# Shaping a minibinder against the ribonuclease P protein

A phenylalanine sits on a helix of the bacterial ribonuclease P protein component, offering a greasy ring in a site otherwise rich in lysine and arginine. Beside it runs a beta strand with an edge available for pairing. Our starting design, an 81-residue minibinder, lays its own sheet over the ring and pairs its fourth strand with that edge.

Target sequence: MLPKAKRLNLSKDFKFVASGVKINTHNFKVMYKFKGEEEPLVGVAISKQNFKKAVDRNRAKRLCFEVLKKIYPSLKRGLNLVIMPRAQILQGSTDDLSLELGKINDIHKTD

Starting binder: DNFEIDTEKYEDGSIATYYIGRYESKNGRKVYVMGVKDSNGKINLYVSYEDDDDDDDDDDDEELEKAIDEMAEKLLKLANQ

The predicted pose of the binder on its target:
């Protein structure tokens, strides 16, 4: 699981990140904003309206953090990133979801 | 349950009102219910869990779910006033 030190505190940081760039992808709503040059911080916000069952929210949360763990090494310094999964991610694979977020060029280090 | 409420006007002219409710269980597990009301009055609700331990042996899962549902209901009533 991704360490707590690499995660946003959404009770404090959600508004800040939501004022940044918003991108819609097939499986996610994505918000990000840069601040400083510190290590990337990431968070997950689960729509209560799209994930009405607690078991589905917990599954969505777990899948999202697995995806974030996989892409974390490629993220730019200073990034504050929140991903918000759509309901269909429960049928997706970690590899496909990671590739999807990998296509957001602005959040990843250049090769 | 009291919500932290804040309205922001952003540089692009958009306006959003944020509602943040916090709950801590008997076992110290923390959850957040967050609402965002946009300029059109649409309210989106999100849940965030501070504890990332996926072990299901905790005996406060029902407590947390009840709190999430109650906070969400109260948030919607407050935001629709």

The phenylalanine is the target's F14. All structures and outcomes here are computed, not measured: each effect comes from comparing how predicted interfaces score. Every trial changes the binder and is judged against the working design, the best version so far.

## Trial 1: D6N + Y18F + L45A

D6N + Y18F + L45A scores below the starting design. On the binder's first strand, N6 still touches the target's K15 but lacks the charge for the salt bridge that D6 makes. On the second, F18 keeps the tyrosine's contacts with target F14, K15 and A18.

On the fourth strand, A45 retains a backbone hydrogen bond to target K48 but loses the leucine's hold on target Q49. Binder I43 also lets go of Q49, and binder D54 loses its salt bridge to target K61. The losses around K15 and Q49 are both plausible causes, and this trial cannot separate them.

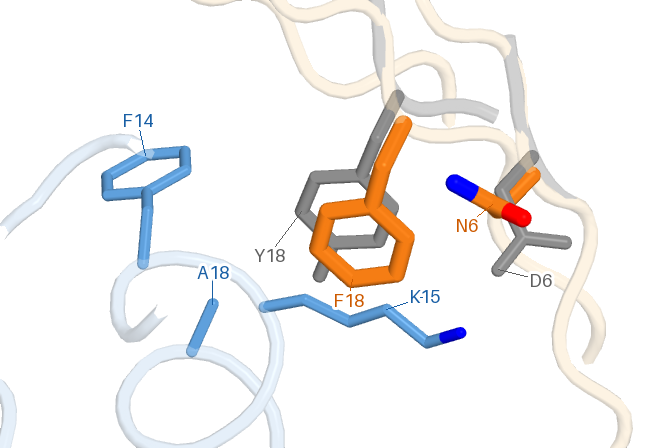
Y18F and D6N beside target F14, K15 and A18, with old side chains in gray, new ones in orange and target residues in blue. Here and below, any dashes link polar atoms that lie close in one sampled model; the description keeps to bonds found in a majority of the models.

## Trial 2: I43V

I43V scores level with the working design, which stays as it is. This fourth-strand residue meets target Q49 through a backbone hydrogen bond, which valine makes just as isoleucine does. The salt bridge from binder D54 to target K61 disappears again, suggesting that it counts for little.

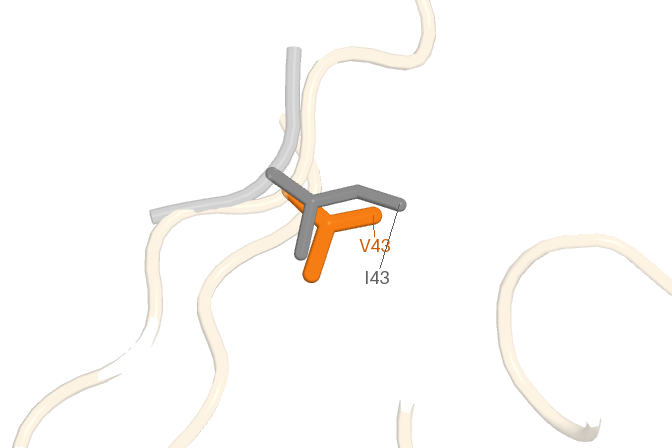
The I43V change, with no target residue close enough to be drawn.

## Trial 3: I68Y

With I68Y, the design falls far below the working one. I68 belongs to the binder's helix and rests against target K48, a lysine also contacted by binder V47, D69 and A72. With tyrosine here, the prediction no longer places the binder reliably, so there are no new contacts to read. The ring may simply be too bulky for this crowded spot.

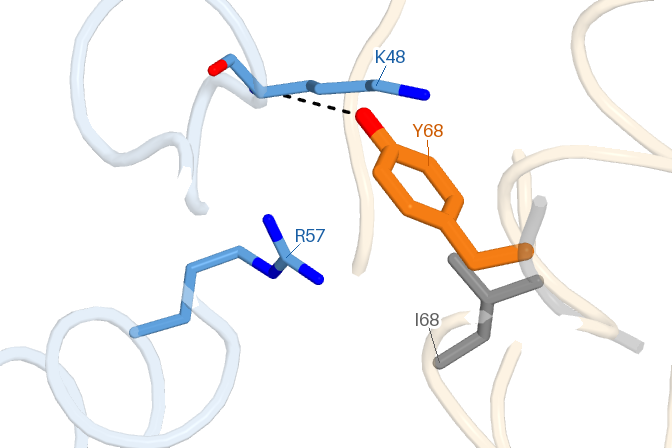
I68Y shown with target K48 and R57.

## Trial 4: V47E

V47E scores far below the working design. The valine, on the fourth strand, pairs backbones with target I46 and leans on target K48. Glutamate preserves the pairing, touches I46 and gains a salt bridge to target R57, but gives up the K48 contact. A few other contacts go too, including the packing of binder L45 on target Q49.

A new salt bridge is therefore no guarantee of progress. The position probably suits a compact, nonpolar side chain, and valine's branched shape also favors a strand.

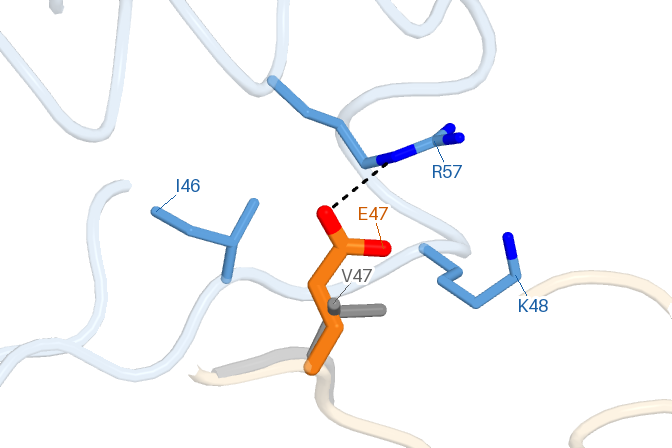
V47E among target I46, K48 and R57.

## Trial 5: Y10S

Y10S leaves the score about where it was and is not kept. Serine maintains this first-strand position's contact with target S19 and adds a hydrogen bond to target K22. Next door, binder E11 picks up contacts with target S19 and G20, while binder D54 loses its salt bridge to target R62. This edge of the interface seems to accept either a large ring or a small polar group.

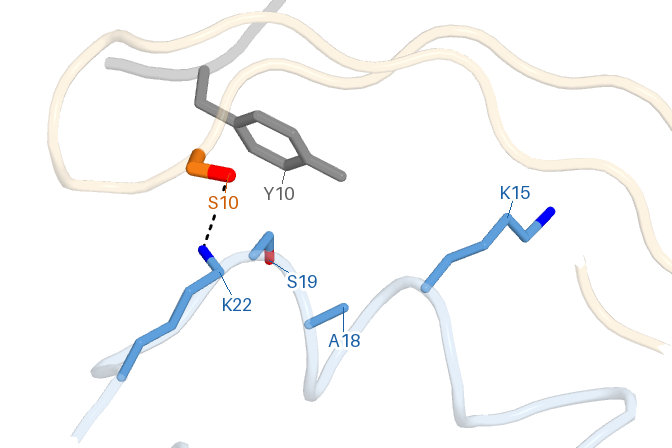
Y10S with target K15, A18, S19 and K22.

## Trial 6: Y18W + M34Y + S48K

Together, Y18W + M34Y + S48K land far below the working design. Each larger side chain keeps its old partners: binder W18 touches target F14, K15 and A18, binder Y34 touches target L10 and F14, and binder K48 touches target L10. Y34 even adds hydrogen bonds to the backbone of target L10 and S11.

The losses appear nearby. Binder I20 and R22 both lose target S11, and binder R29 ends up close to the like-charged target K61. The added bulk may shift the sheet on the target, though no single change can be blamed.

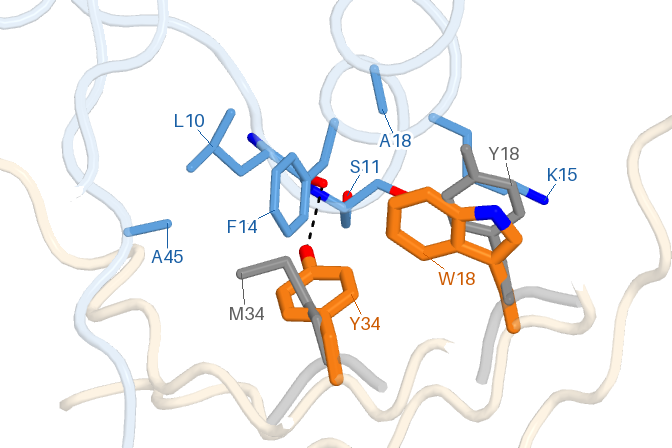
Y18W and M34Y against target L10, S11, F14, K15, A18 and A45.

## Trial 7: D51E

D51E makes no real difference to the score and is set aside. D51 lies in the acidic loop after the binder's fourth strand and has no consistent partner on the target. Glutamate carries the same charge one carbon farther out, but here it only grazes target R7.

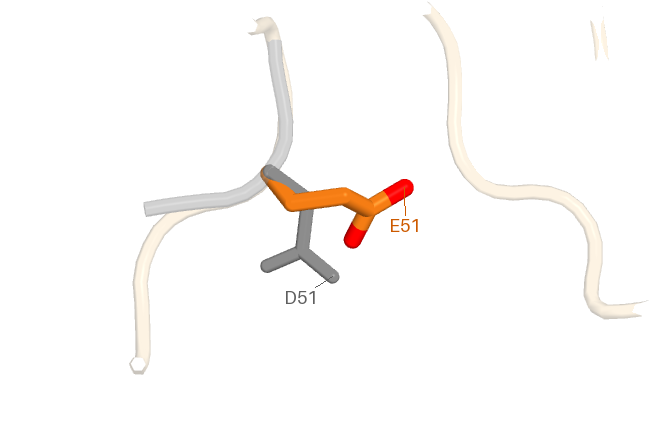
The D51E change, with no target residue near enough to appear.

## Trial 8: L45Y

L45Y scores below the working design. The leucine's backbone bonds to target K48 and Q49 vanish, along with its packing on Q49, and the tyrosine just brushes target S47. Binder I43 loses its bond to Q49 as well, and binder D54 loses both its salt bridges.

Alanine here, as part of trial 1, also came with the loss of Q49. Leucine may be the size that keeps this end of the paired strand seated.

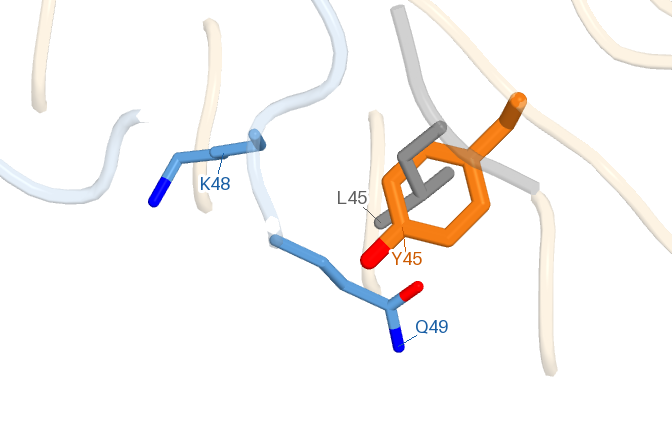
L45Y next to target K48 and Q49.

## Trial 9: E8W

E8W comes out roughly even with the working design and is not adopted. The glutamate on the binder's first strand forms a salt bridge with target K15. Tryptophan gives that up and spreads across target K15, F16 and S19. The broader packing may offset the lost charge pairing.

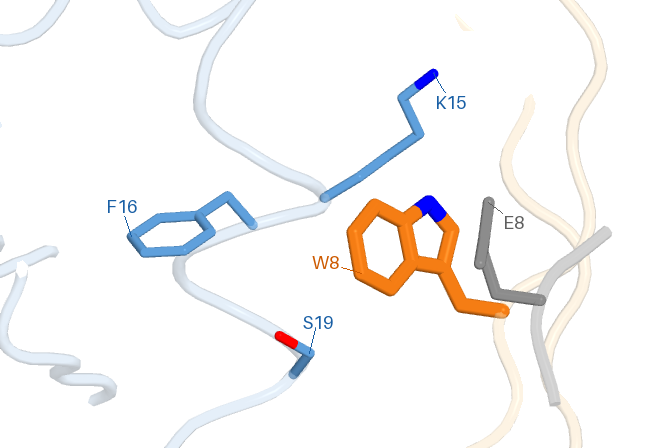
E8W alongside target K15, F16 and S19.

## Trial 10: M34I

M34I scores above the working design and takes its place. From the binder's third strand, isoleucine touches the same target residues as methionine, L10 and F14, so the contacts alone do not explain the gain. Isoleucine is less flexible and favors strands, so it may present a firmer nonpolar surface to this greasy pair.

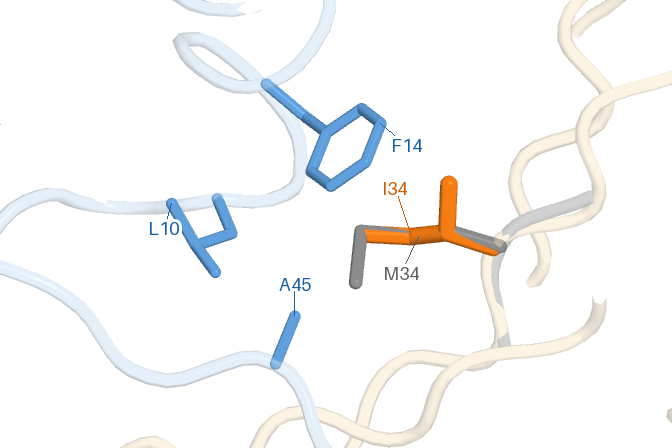
M34I facing target L10, F14 and A45.

## Trial 11: Y46R + V47W + D51E

Y46R + V47W + D51E scores far below the working design, which now carries I34. No dependable binding arrangement is predicted. Binder Y46 normally touches target F14, A45, I46, S47 and M84, and arginine puts a positive charge into that largely nonpolar pocket. Tryptophan crowds the place where binder V47 meets target K48.

Binder D51 forms a salt bridge with target K4 in the working design. Since D51E was harmless alone in trial 7, the two strand changes are the likelier cause, either singly or together.

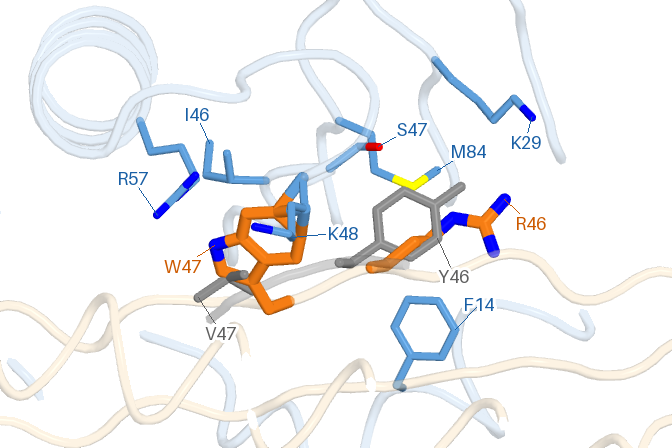
Y46R and V47W with target F14, K29, I46, S47, K48, R57 and M84.

## Trial 12: I34R + V36A + E65W

The combination I34R + V36A + E65W also ends up far below the working design, and the binder's placement becomes uncertain. Binder I34 and V36 both cover target F14, so the first change brings a charge to that ring and the second shrinks its cover. On the binder's helix, E65 touches target A54 and forms a salt bridge with target R57, which tryptophan cannot do. Any of the three could contribute.

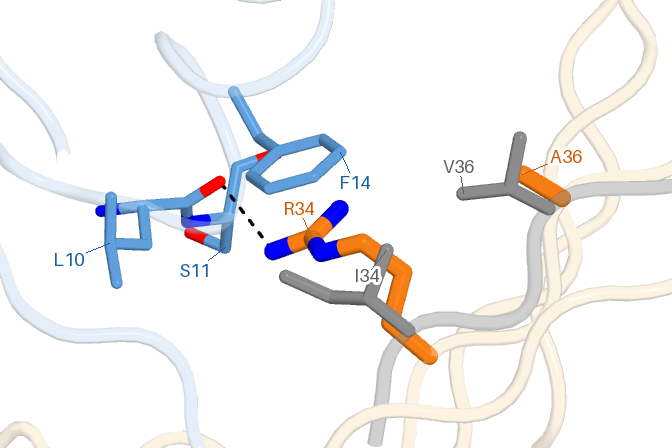
I34R and V36A near target L10, S11 and F14.

## Trial 13: Y32E

Y32E drops the score below that of the working design. Glutamate keeps this third-strand position against target S11 and adds a hydrogen bond to it, while binder D52 gains a contact with target F65. However, binder R22 loses its bond to the backbone of S11, and binder Y18 slips off target A18. The tyrosine ring may help hold its neighbors in place in a way that glutamate does not.

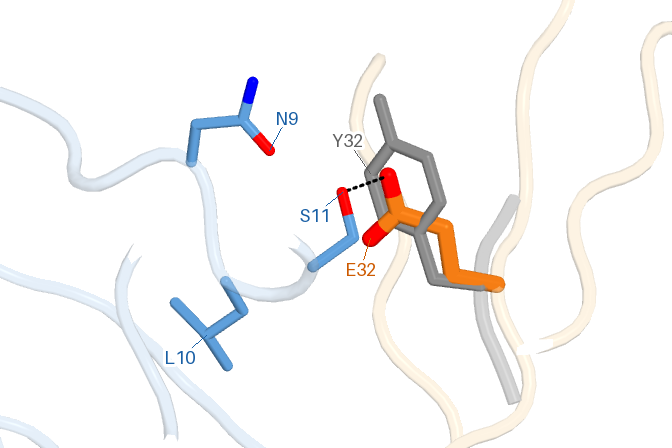
Y32E beside target N9, L10 and S11.

## Trial 14: D51E + D54E + D60I

D51E + D54E + D60I scores above the working design, and all three changes are carried forward. Each lies in the binder's acidic loop. E51 trades the aspartate's salt bridge with target K4 for one with target K61, and gains a backbone hydrogen bond to target R7. Position 54 has no lasting contact before or after. I60 settles against target V55, giving a nonpolar partner to a residue that the aspartate did not engage.

Elsewhere, binder D53 bonds to the backbone of target K4 and binder E65 to target N58, while binder Y18 loses target A18. The loop appears better anchored, but the credit belongs to the set, especially as D51E alone did not help the starting design.

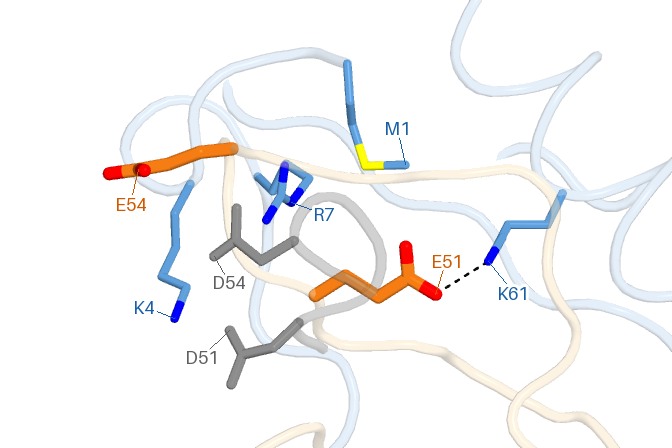
D51E and D54E with target M1, K4, R7 and K61.

## Trial 15: I43V

Tried on the updated working design, I43V again scores about the same and is left out. The backbone bond to target Q49 persists, and binder I60 gains a contact with target N58. In both settings, the extra methyl group of isoleucine seems to matter little.

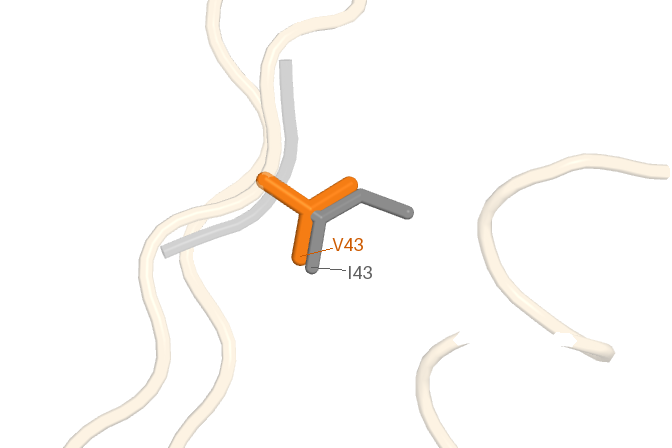
I43V, again with no target residue close enough to show.

## Trial 16: E50Q

E50Q scores on a par with the working design and is not retained. Removing the charge at the end of the binder's fourth strand ends a salt bridge with target K4. Glutamine makes only glancing contact with target L8 and N9, while binder Y32 gains a contact with N9. That salt bridge appears dispensable.

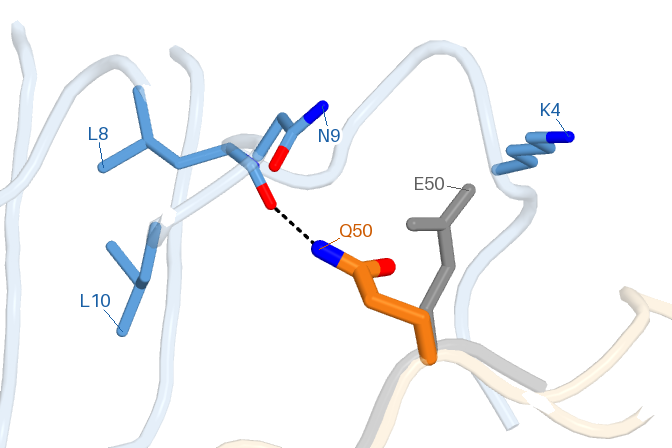
E50Q with target K4, L8, N9 and L10.

## The final design

The best design comes from trial 14 and carries M34I + D51E + D54E + D60I. It scores far above the start and its interface is predicted with confidence, although whether it really binds is unknown.

Final binder: DNFEIDTEKYEDGSIATYYIGRYESKNGRKVYVIGVKDSNGKINLYVSYEEDDEDDDDDIDEELEKAIDEMAEKLLKLANQ

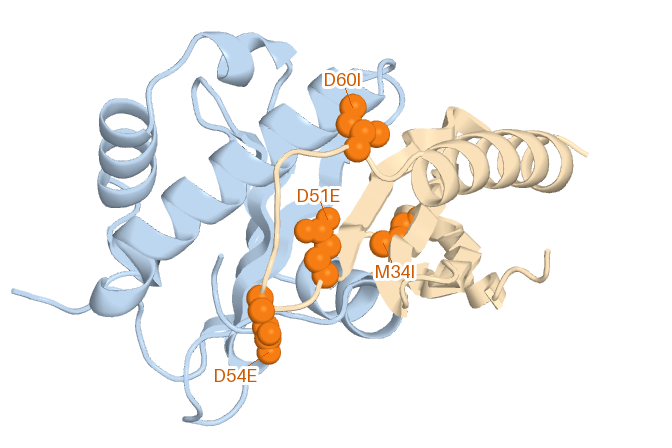
The whole final complex, with the target in pale blue, the binder in pale orange and the side chains that differ from the start as orange spheres.

## What this target wants

The predictions favor a nonpolar cover over target L10 and F14, supplied in the final design by binder Y18, I34, V36 and Y46. The clearest single gain is isoleucine in place of methionine at binder position 34. Beside this patch, tyrosine is preferred to glutamate at binder position 32, where it joins R22 against target S11.

They also favor an intact pairing with the target's strand edge, with medium-sized aliphatic side chains around it: binder L45, V47 and I68, near target I46, K48 and Q49. Around the rim, the best design sets binder D6 and E8 against target K15, and binder E51, D53, E65 and D69 against the basic target residues K61, R7, R57 and K48. Binder I60 adds a nonpolar contact with target V55. Binder positions 8, 10, 43 and 50 each tolerate the substitution tried there.

The changes to avoid are large rings at binder positions 45 and 68 and glutamate at 47. Combinations that put extra bulk or positive charge over target L10 and F14 also fare badly. Above all, the predictions favor keeping the central packing and strand pairing over gaining one more salt bridge or hydrogen bond.